# Binder substitutions against a bacterial methyltransferase-family protein

The target is a bacterial methylated-DNA-[protein]-cysteine S-methyltransferase DNA binding domain-containing protein.

Target sequence: MKGTTYGERVVEIARAIPAGRVVTYGDICKAAGGAPMAAQGVSGILGRAYEKGITDIPWHRIVYANGKVWLSEAYAAERLRLYKKEGIALDSKNRIVNFEDIRGF

Starting minibinder sequence: SSSLVKDFEDSVKAIKEFLKKEGISFDEFVEAFRIYISGERDKYNKLINKKIKELRKKGLSDEEIDDVLYRAGMAAQQELMSR

In silico complex, binder last:
Amino acid sequence: MKGTTYGERVVEIARAIPAGRVVTYGDICKAAGGAPMAAQGVSGILGRAYEKGITDIPWHRIVYANGKVWLSEAYAAERLRLYKKEGIALDSKNRIVNFEDIRGF
Amino acid sequence: SSSLVKDFEDSVKAIKEFLKKEGISFDEFVEAFRIYISGERDKYNKLINKKIKELRKKGLSDEEIDDVLYRAGMAAQQELMSR
């Protein structure tokens, strides 16, 4: 596409996720114009952007299918702090409460 | 615009030619898309992981593999929808 690459669109879309909203990796892929299998590349694209100095990607607003959240021991406390600040709740299985209501950009 | 349509068609031709030269089946990308729309997620994931392994064995970096998945995915979607 003229003007931007898929990877550039992925980064800009991720950076623009509003506070209090969440999306899946597939949601970002679709918004960037990718067919489904391009979703496999979203996390790597964002990771490489971070390595190149883009530090304002709201990682906590990007979740897995059905609102599932991965809580690594290293990052769980910060992620949960941000969710509390943004009014986002998790259930006992680490899924976003009312996921479909707050899903989107 | 007609220039955007031609650019898309050229990119589809280019990725099909690349896959052919590398001995990597384009038809399996089309099958992956068909499996995806059928909802058979485990089968889909298995086939996509196979394609990723094939591309890695050809020496492609993770960034290059991501680009191939994007381009082959667009081409496969167009191919299946045109049938």

All structures and outcomes here are computed predictions, not laboratory measurements.

## Around target Pro36 and Arg48

The first candidate carries Phe33Gln + Asn49Lys + Lys57Ser, and a large gain in predicted binding follows. In binder helix 2, Gln33 rests against target Pro36, as the phenylalanine did. Positions 49 and 57, in helix 3, make no lasting target contact before or after. The contacts do not explain the gain or single out a substitution. All three are kept, and this candidate becomes the baseline.

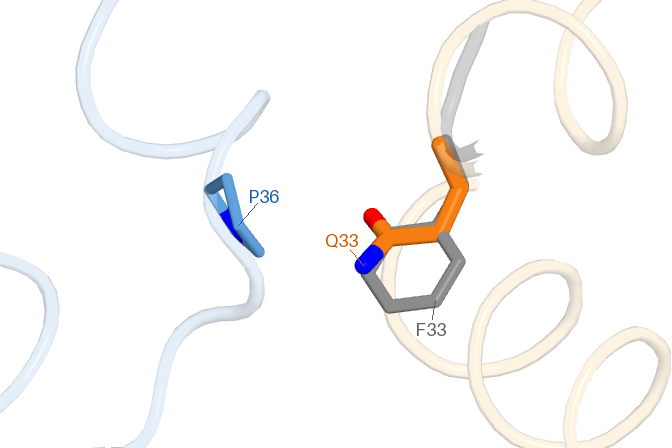
Phe33Gln beside target Pro36, with the old side chain in gray, the new one in orange and the target in blue. Dashes in these pictures mark polar contacts in a single prediction; the description keeps to bonds found in a majority of the models.

Asp66Gly seems to hurt predicted binding severely. In helix 4, Asp66 lies against target Gly41 and forms a salt bridge with target Arg48; with glycine, no reliable binding pose emerges. Losing the charge pair is a likely cause, although glycine may also loosen the helix. Asp66 stays.

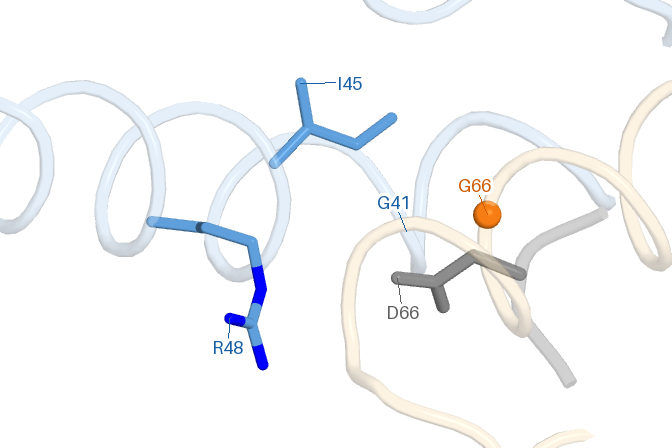
Asp66Gly with target Gly41, Ile45 and Arg48.

## Helix 4 and the target loop at Gly33 to Ala35

With Ile35Lys + Leu69Ile + Gly73His, the modelled interaction is far weaker than the baseline's. Binder Ile35 has no steady partner on the target, Leu69 meets target Gln40, and Gly73 grazes target Ala35 and Met37. The candidate cannot be placed confidently and is dropped. Histidine may crowd the loop, but its effect is not isolated.

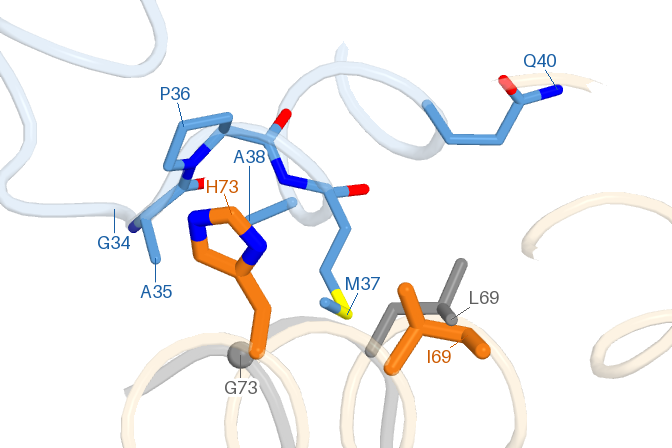
Leu69Ile and Gly73His, overlaid on the baseline pose, with target Gly34 to Ala38 and Gln40.

For Met74Gln, the interface is predicted to bind better. Methionine only brushes target Gly33, Gly34 and Ala35, whereas glutamine hydrogen-bonds to the Ala35 backbone. A loop of such small residues offers mostly backbone, which plausibly suits an amide. Gln74 joins the baseline.

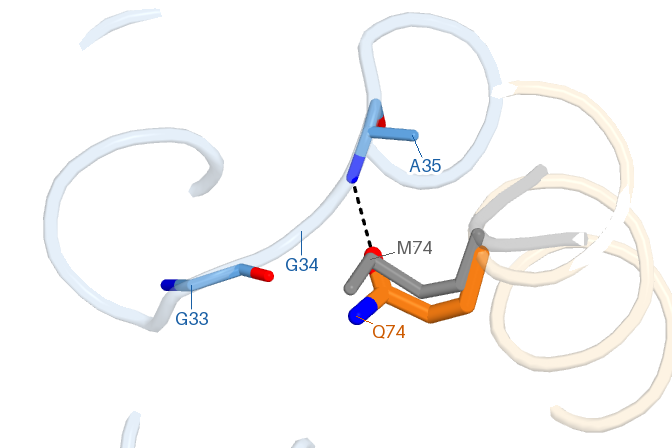
Met74Gln with target Gly33, Gly34 and Ala35.

The binder with Phe29Tyr + Asp62Pro + Tyr70Met is predicted to fall far short of the baseline. Position 29 loses its packing against target Met37, and position 62 its light touch on target Arg48. Binder Tyr70 nestles against target Tyr6, Gly34 and Ala38 and hydrogen-bonds to Arg9; Met70 instead meets target Ala39, Gln40 and Tyr64 in a different pose. Removing the ring and hydroxyl may release an anchor, and proline may distort helix 4. The baseline stands.

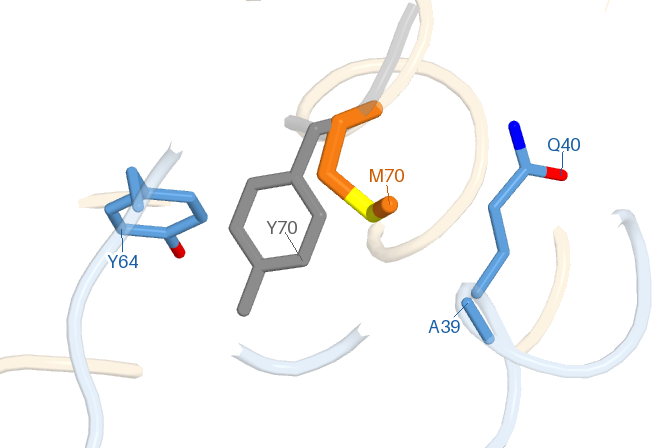
Tyr70Met with target Ala39, Gln40 and Tyr64, the old binder overlaid on the new pose.

The next candidate carries Phe29Met + Gln33Phe + Tyr70Ile, and predicted binding is greatly impaired. No dependable pose remains. Isoleucine cannot reproduce the hydrogen bond from Tyr70 to target Arg9, and position 29 gives up its ring against target Met37. Position 33, lightly touching target Ala35 to Met37, reverts to its starting residue. None of the three is kept.

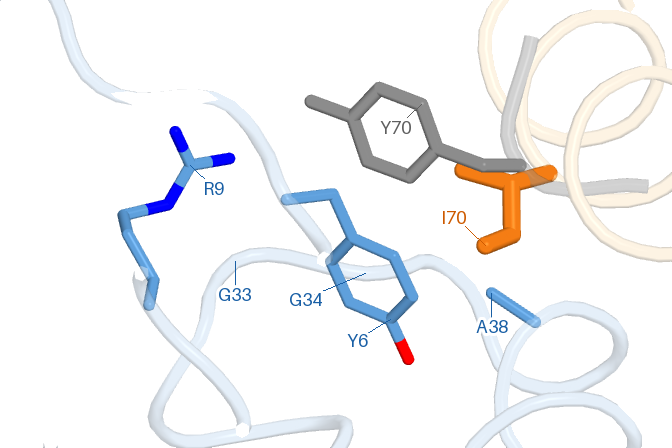
Tyr70Ile, overlaid on the baseline pose, with target Tyr6, Arg9, Gly34 and Ala38.

Gly73Phe appears very harmful to computed binding. Glycine sits just within reach of target Ala35 and Met37, and phenylalanine alone is enough to leave the pose uncertain. Helix 4 probably passes too close to the target here to fit a bulky side chain. Gly73 is retained.

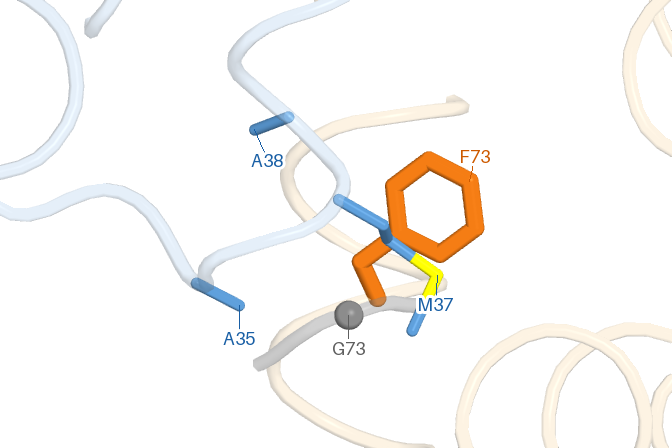
Gly73Phe with target Ala35, Met37 and Ala38.

## Around target Pro36, Met37 and Tyr6

With Tyr44Phe + Gln77Glu, the modelled interaction gains strength over the baseline. In helix 3, position 44 loses its hydrogen bond to the target Met37 backbone but now packs against Pro36 as well as Met37. In helix 4, Glu77 settles onto target Ala35, where glutamine only skimmed Ala35 and Pro36. Closer packing at either site may outweigh the lost bond. Both substitutions are carried forward.

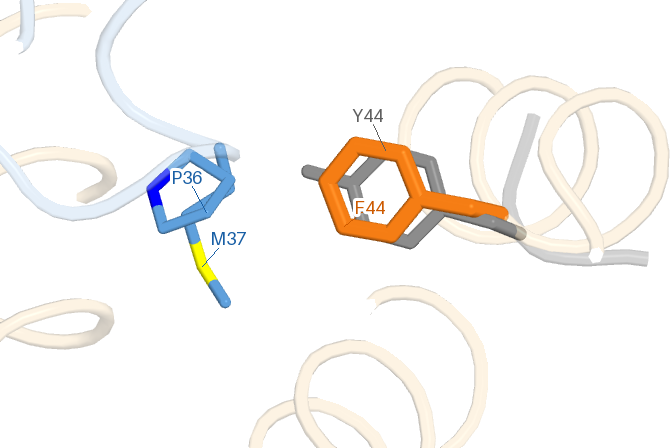
Tyr44Phe with target Pro36 and Met37.

For Tyr36Met + Ile48Tyr + Glu77Ile, the interface is predicted to bind much worse. In the baseline, binder Tyr36 covers target Pro36, Ile48 meets target Met37 and Gln40, and Glu77 meets target Ala35. The candidate has no trustworthy pose and is discarded. Losing a ring against proline or adding bulk at position 48 could each contribute.

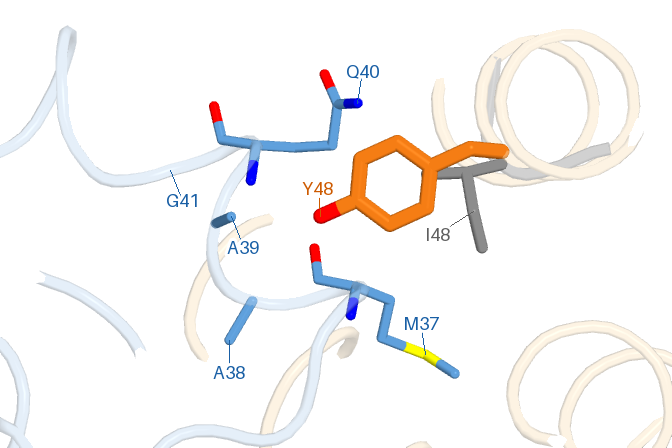
Ile48Tyr, overlaid on the baseline pose, with target Met37 to Gly41.

The binder with Asn45Ala + Tyr70Asp + Ala72Val greatly underperforms the baseline in predicted binding. Asp70 still meets target Tyr6 and bonds to the Ala35 backbone, but the contacts with Gly34, Ala38 and Arg9 disappear. Position 45 still grazes target Gln40, while position 72 loses its faint contact with target Met37.

Elsewhere, binder Asp62 and Glu63 gain salt bridges to target Arg48 and Lys52, respectively. Binder Asp66 trades target Gly41 for Ile45, and binder Glu77 leaves target Ala35. The new charge pairs apparently cannot offset the losses, and the baseline is unchanged.

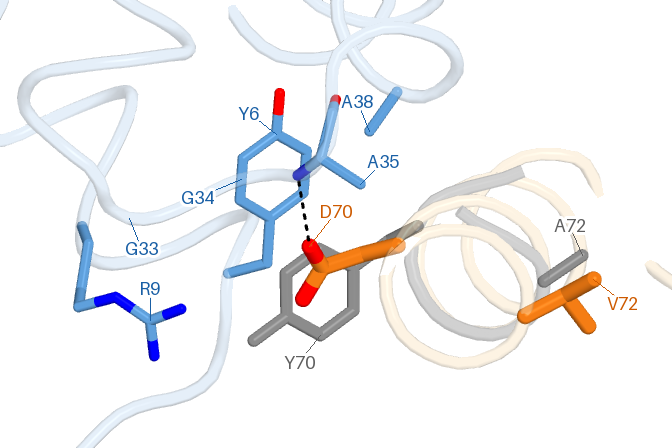
Tyr70Asp and Ala72Val with target Tyr6, Arg9, Gly33 to Ala35 and Ala38.

Changing the binder by Leu4Val + Phe44Leu + Tyr70Ile brings a large loss of predicted binding. Leu4, in helix 1, only brushes target Lys2. The likelier cause is removal of the rings at position 44, against target Pro36 and Met37, and position 70, against target Tyr6, Gly34 and Ala38. No reliable pose is available to confirm this, and the candidate is set aside.

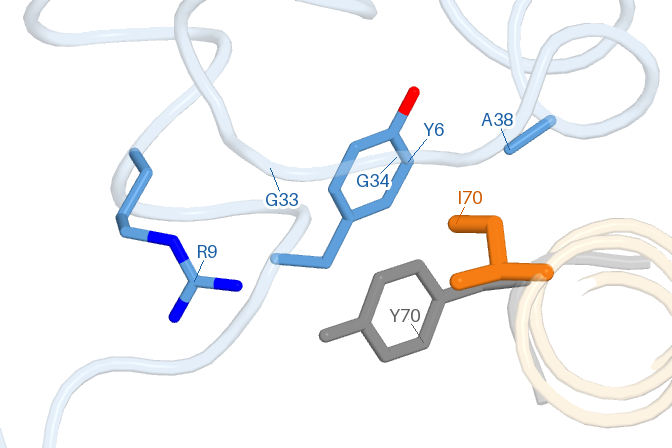
Tyr70Ile, superimposed on the baseline pose, with target Tyr6, Arg9, Gly34 and Ala38.

Ile48Gln + Leu69Glu + Gln74His seems to damage modelled binding heavily. Binder Ile48 and Leu69 both lie against target Gln40, with Ile48 also reaching Met37, while binder Gln74 only skims the target loop in this baseline. The candidate's placement is uncertain, possibly because polar groups replace a nonpolar packing surface. It is not adopted.

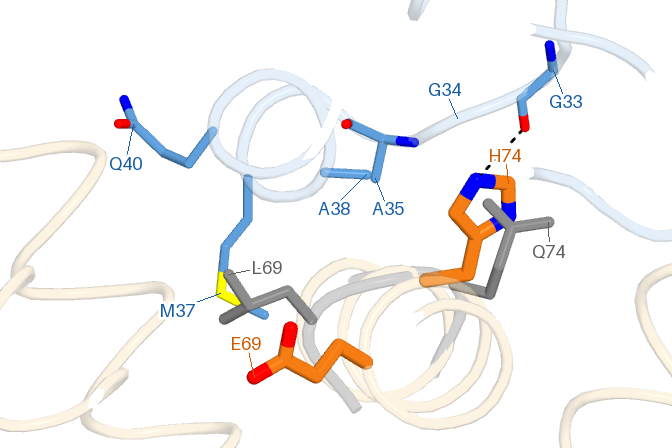
Gln74His and Leu69Glu with target Gly33 to Ala35, Met37, Ala38 and Gln40.

With Tyr36Pro + Phe44Leu + Asp62Asn, the computed interaction loses much of its strength. The binder rings at 36 and 44 that flank target Pro36 are removed, as is a charge near target Arg48, and no confident arrangement results. Proline may also disrupt helix 2. The baseline remains.

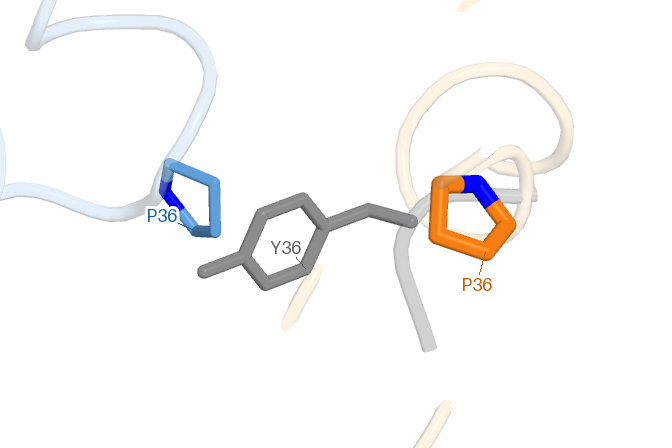
Binder Tyr36Pro beside target Pro36.

## Along the target helix bearing Gln40 and Arg48

For Phe29Lys + Tyr36Phe + Glu63Asp, the interface is expected to bind far worse. Lysine puts a charge where Phe29 meets target Met37, position 36 loses its hydroxyl beside target Pro36, and aspartate shortens the side chain lying along target Arg48. Without a settled pose their shares are unclear, and none is kept.

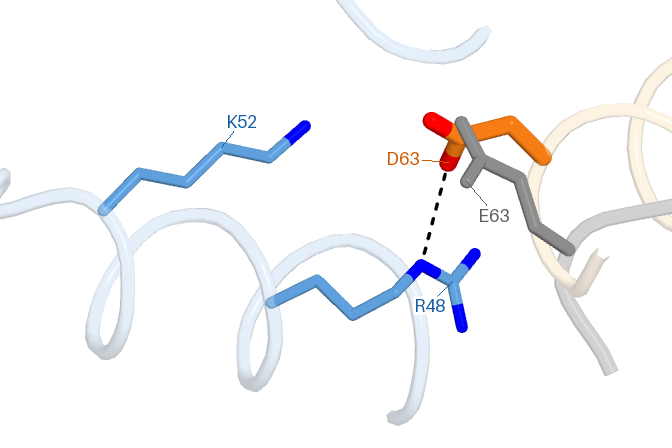
Glu63Asp with target Arg48 and Lys52.

The binder with Glu63Asp + Asp66Leu + Gly73Glu trails the baseline widely in predicted binding. Besides shortening Glu63, it removes the acid paired with target Arg48 and adds bulk near target Ala35 and Met37. Its unresolved pose is consistent with the single substitutions at 66 and 73. The baseline holds.

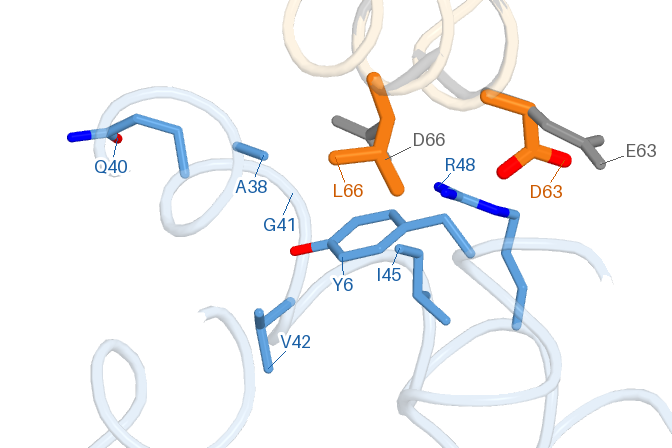
Asp66Leu and Glu63Asp, overlaid on the baseline pose, with target residues including Gln40, Gly41, Ile45 and Arg48.

Another candidate carries Leu4Met + Asp62Gly + Leu69Phe, and predicted binding is enhanced. Phe69 keeps leucine's contact with target Gln40 and extends to Met37, which binder Ile48 relinquishes. Binder Asp66 gains a hydrogen bond to target Gln40. Position 4 loses its slight contact with target Lys2, and position 62 still grazes target Arg48. The larger ring may fill the interface better, though it is not tested alone. All three substitutions enter the baseline.

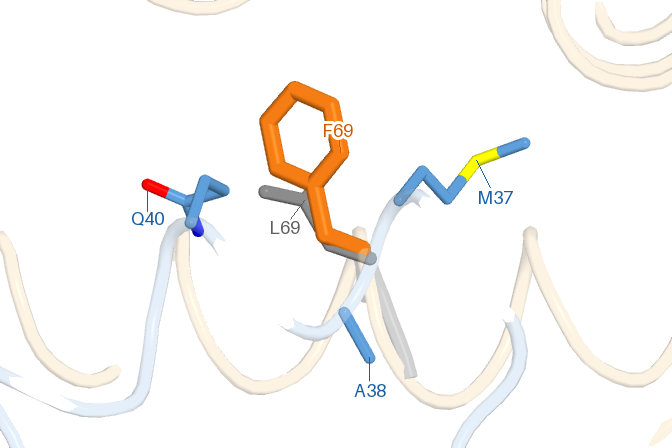
Leu69Phe with target Met37, Ala38 and Gln40.

Ile52Val + Ala72Val + Ala76Ser seems to matter little for predicted binding. Shortening binder Ile52, in helix 3, loosens its contact with target Gln40. Positions 72 and 76 stay at the fringe of target Met37, which binder Ile48 packs against again. These shifts may be minor or may cancel, and the baseline is kept.

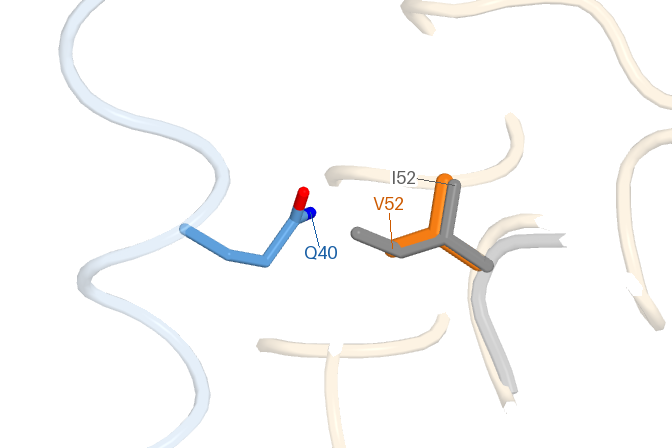
Ile52Val with target Gln40.

With Glu63Ala + Asp66Tyr, the modelled interaction weakens sharply against the baseline. Both acids facing target Arg48 are removed, and a large ring replaces the aspartate beside target Gln40 and Gly41. No credible pose is found, plausibly because of lost charge pairing and crowding. The candidate is dropped.

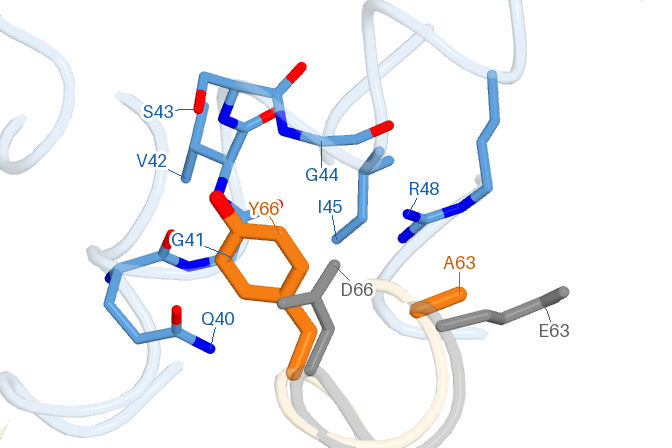
Asp66Tyr and Glu63Ala, overlaid on the baseline pose, with target Gln40 to Ile45 and Arg48.

## The whole interface

The best design combines Leu4Met + Phe33Gln + Tyr44Phe + Asn49Lys + Lys57Ser + Asp62Gly + Leu69Phe + Met74Gln + Gln77Glu. It has a confidently modelled interface and is predicted to bind far better than the starting design.

Final sequence: SSSMVKDFEDSVKAIKEFLKKEGISFDEFVEAQRIYISGERDKFNKLIKKKIKELRSKGLSGEEIDDVFYRAGQAAEQELMSR

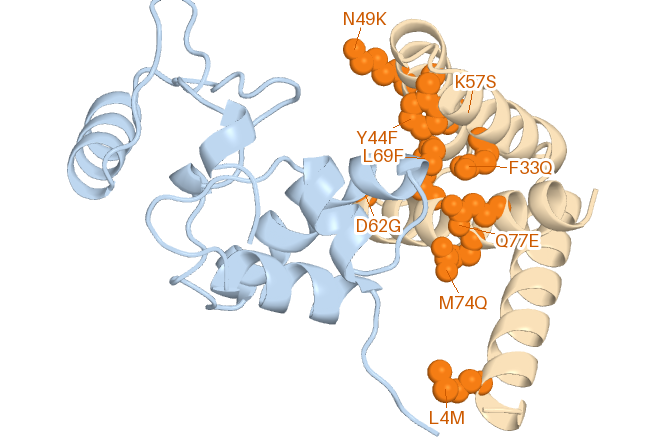
The final complex, with the target in pale blue, the binder in pale orange and side chains that differ from the start as orange spheres.

The predictions favor a binder that surrounds target Pro36 and Met37 with aromatic rings, here Phe29, Tyr36, Phe44 and Phe69, with Gln33 alongside. Nonpolar binder Ile48, Ile52 and Phe69 cover target Gln40. At the target loop, an amide at binder position 74 is preferred to methionine, and binder Glu77 rests on Ala35.

On helix 4, they favor Asp66 for pairing with target Arg48, Glu63 beside it, and glycine at 73. Binder Tyr70 supplies a ring for target Tyr6, Gly34 and Ala38 and a hydrogen bond to Arg9.

The clearest changes to avoid are removing Asp66 and adding bulk at 73, each supported by a single substitution. Replacing Tyr70, stripping the rings around target Pro36 and Met37, introducing helix prolines and making the surface against target Gln40 polar are also disfavored, although that evidence comes only from combined substitutions.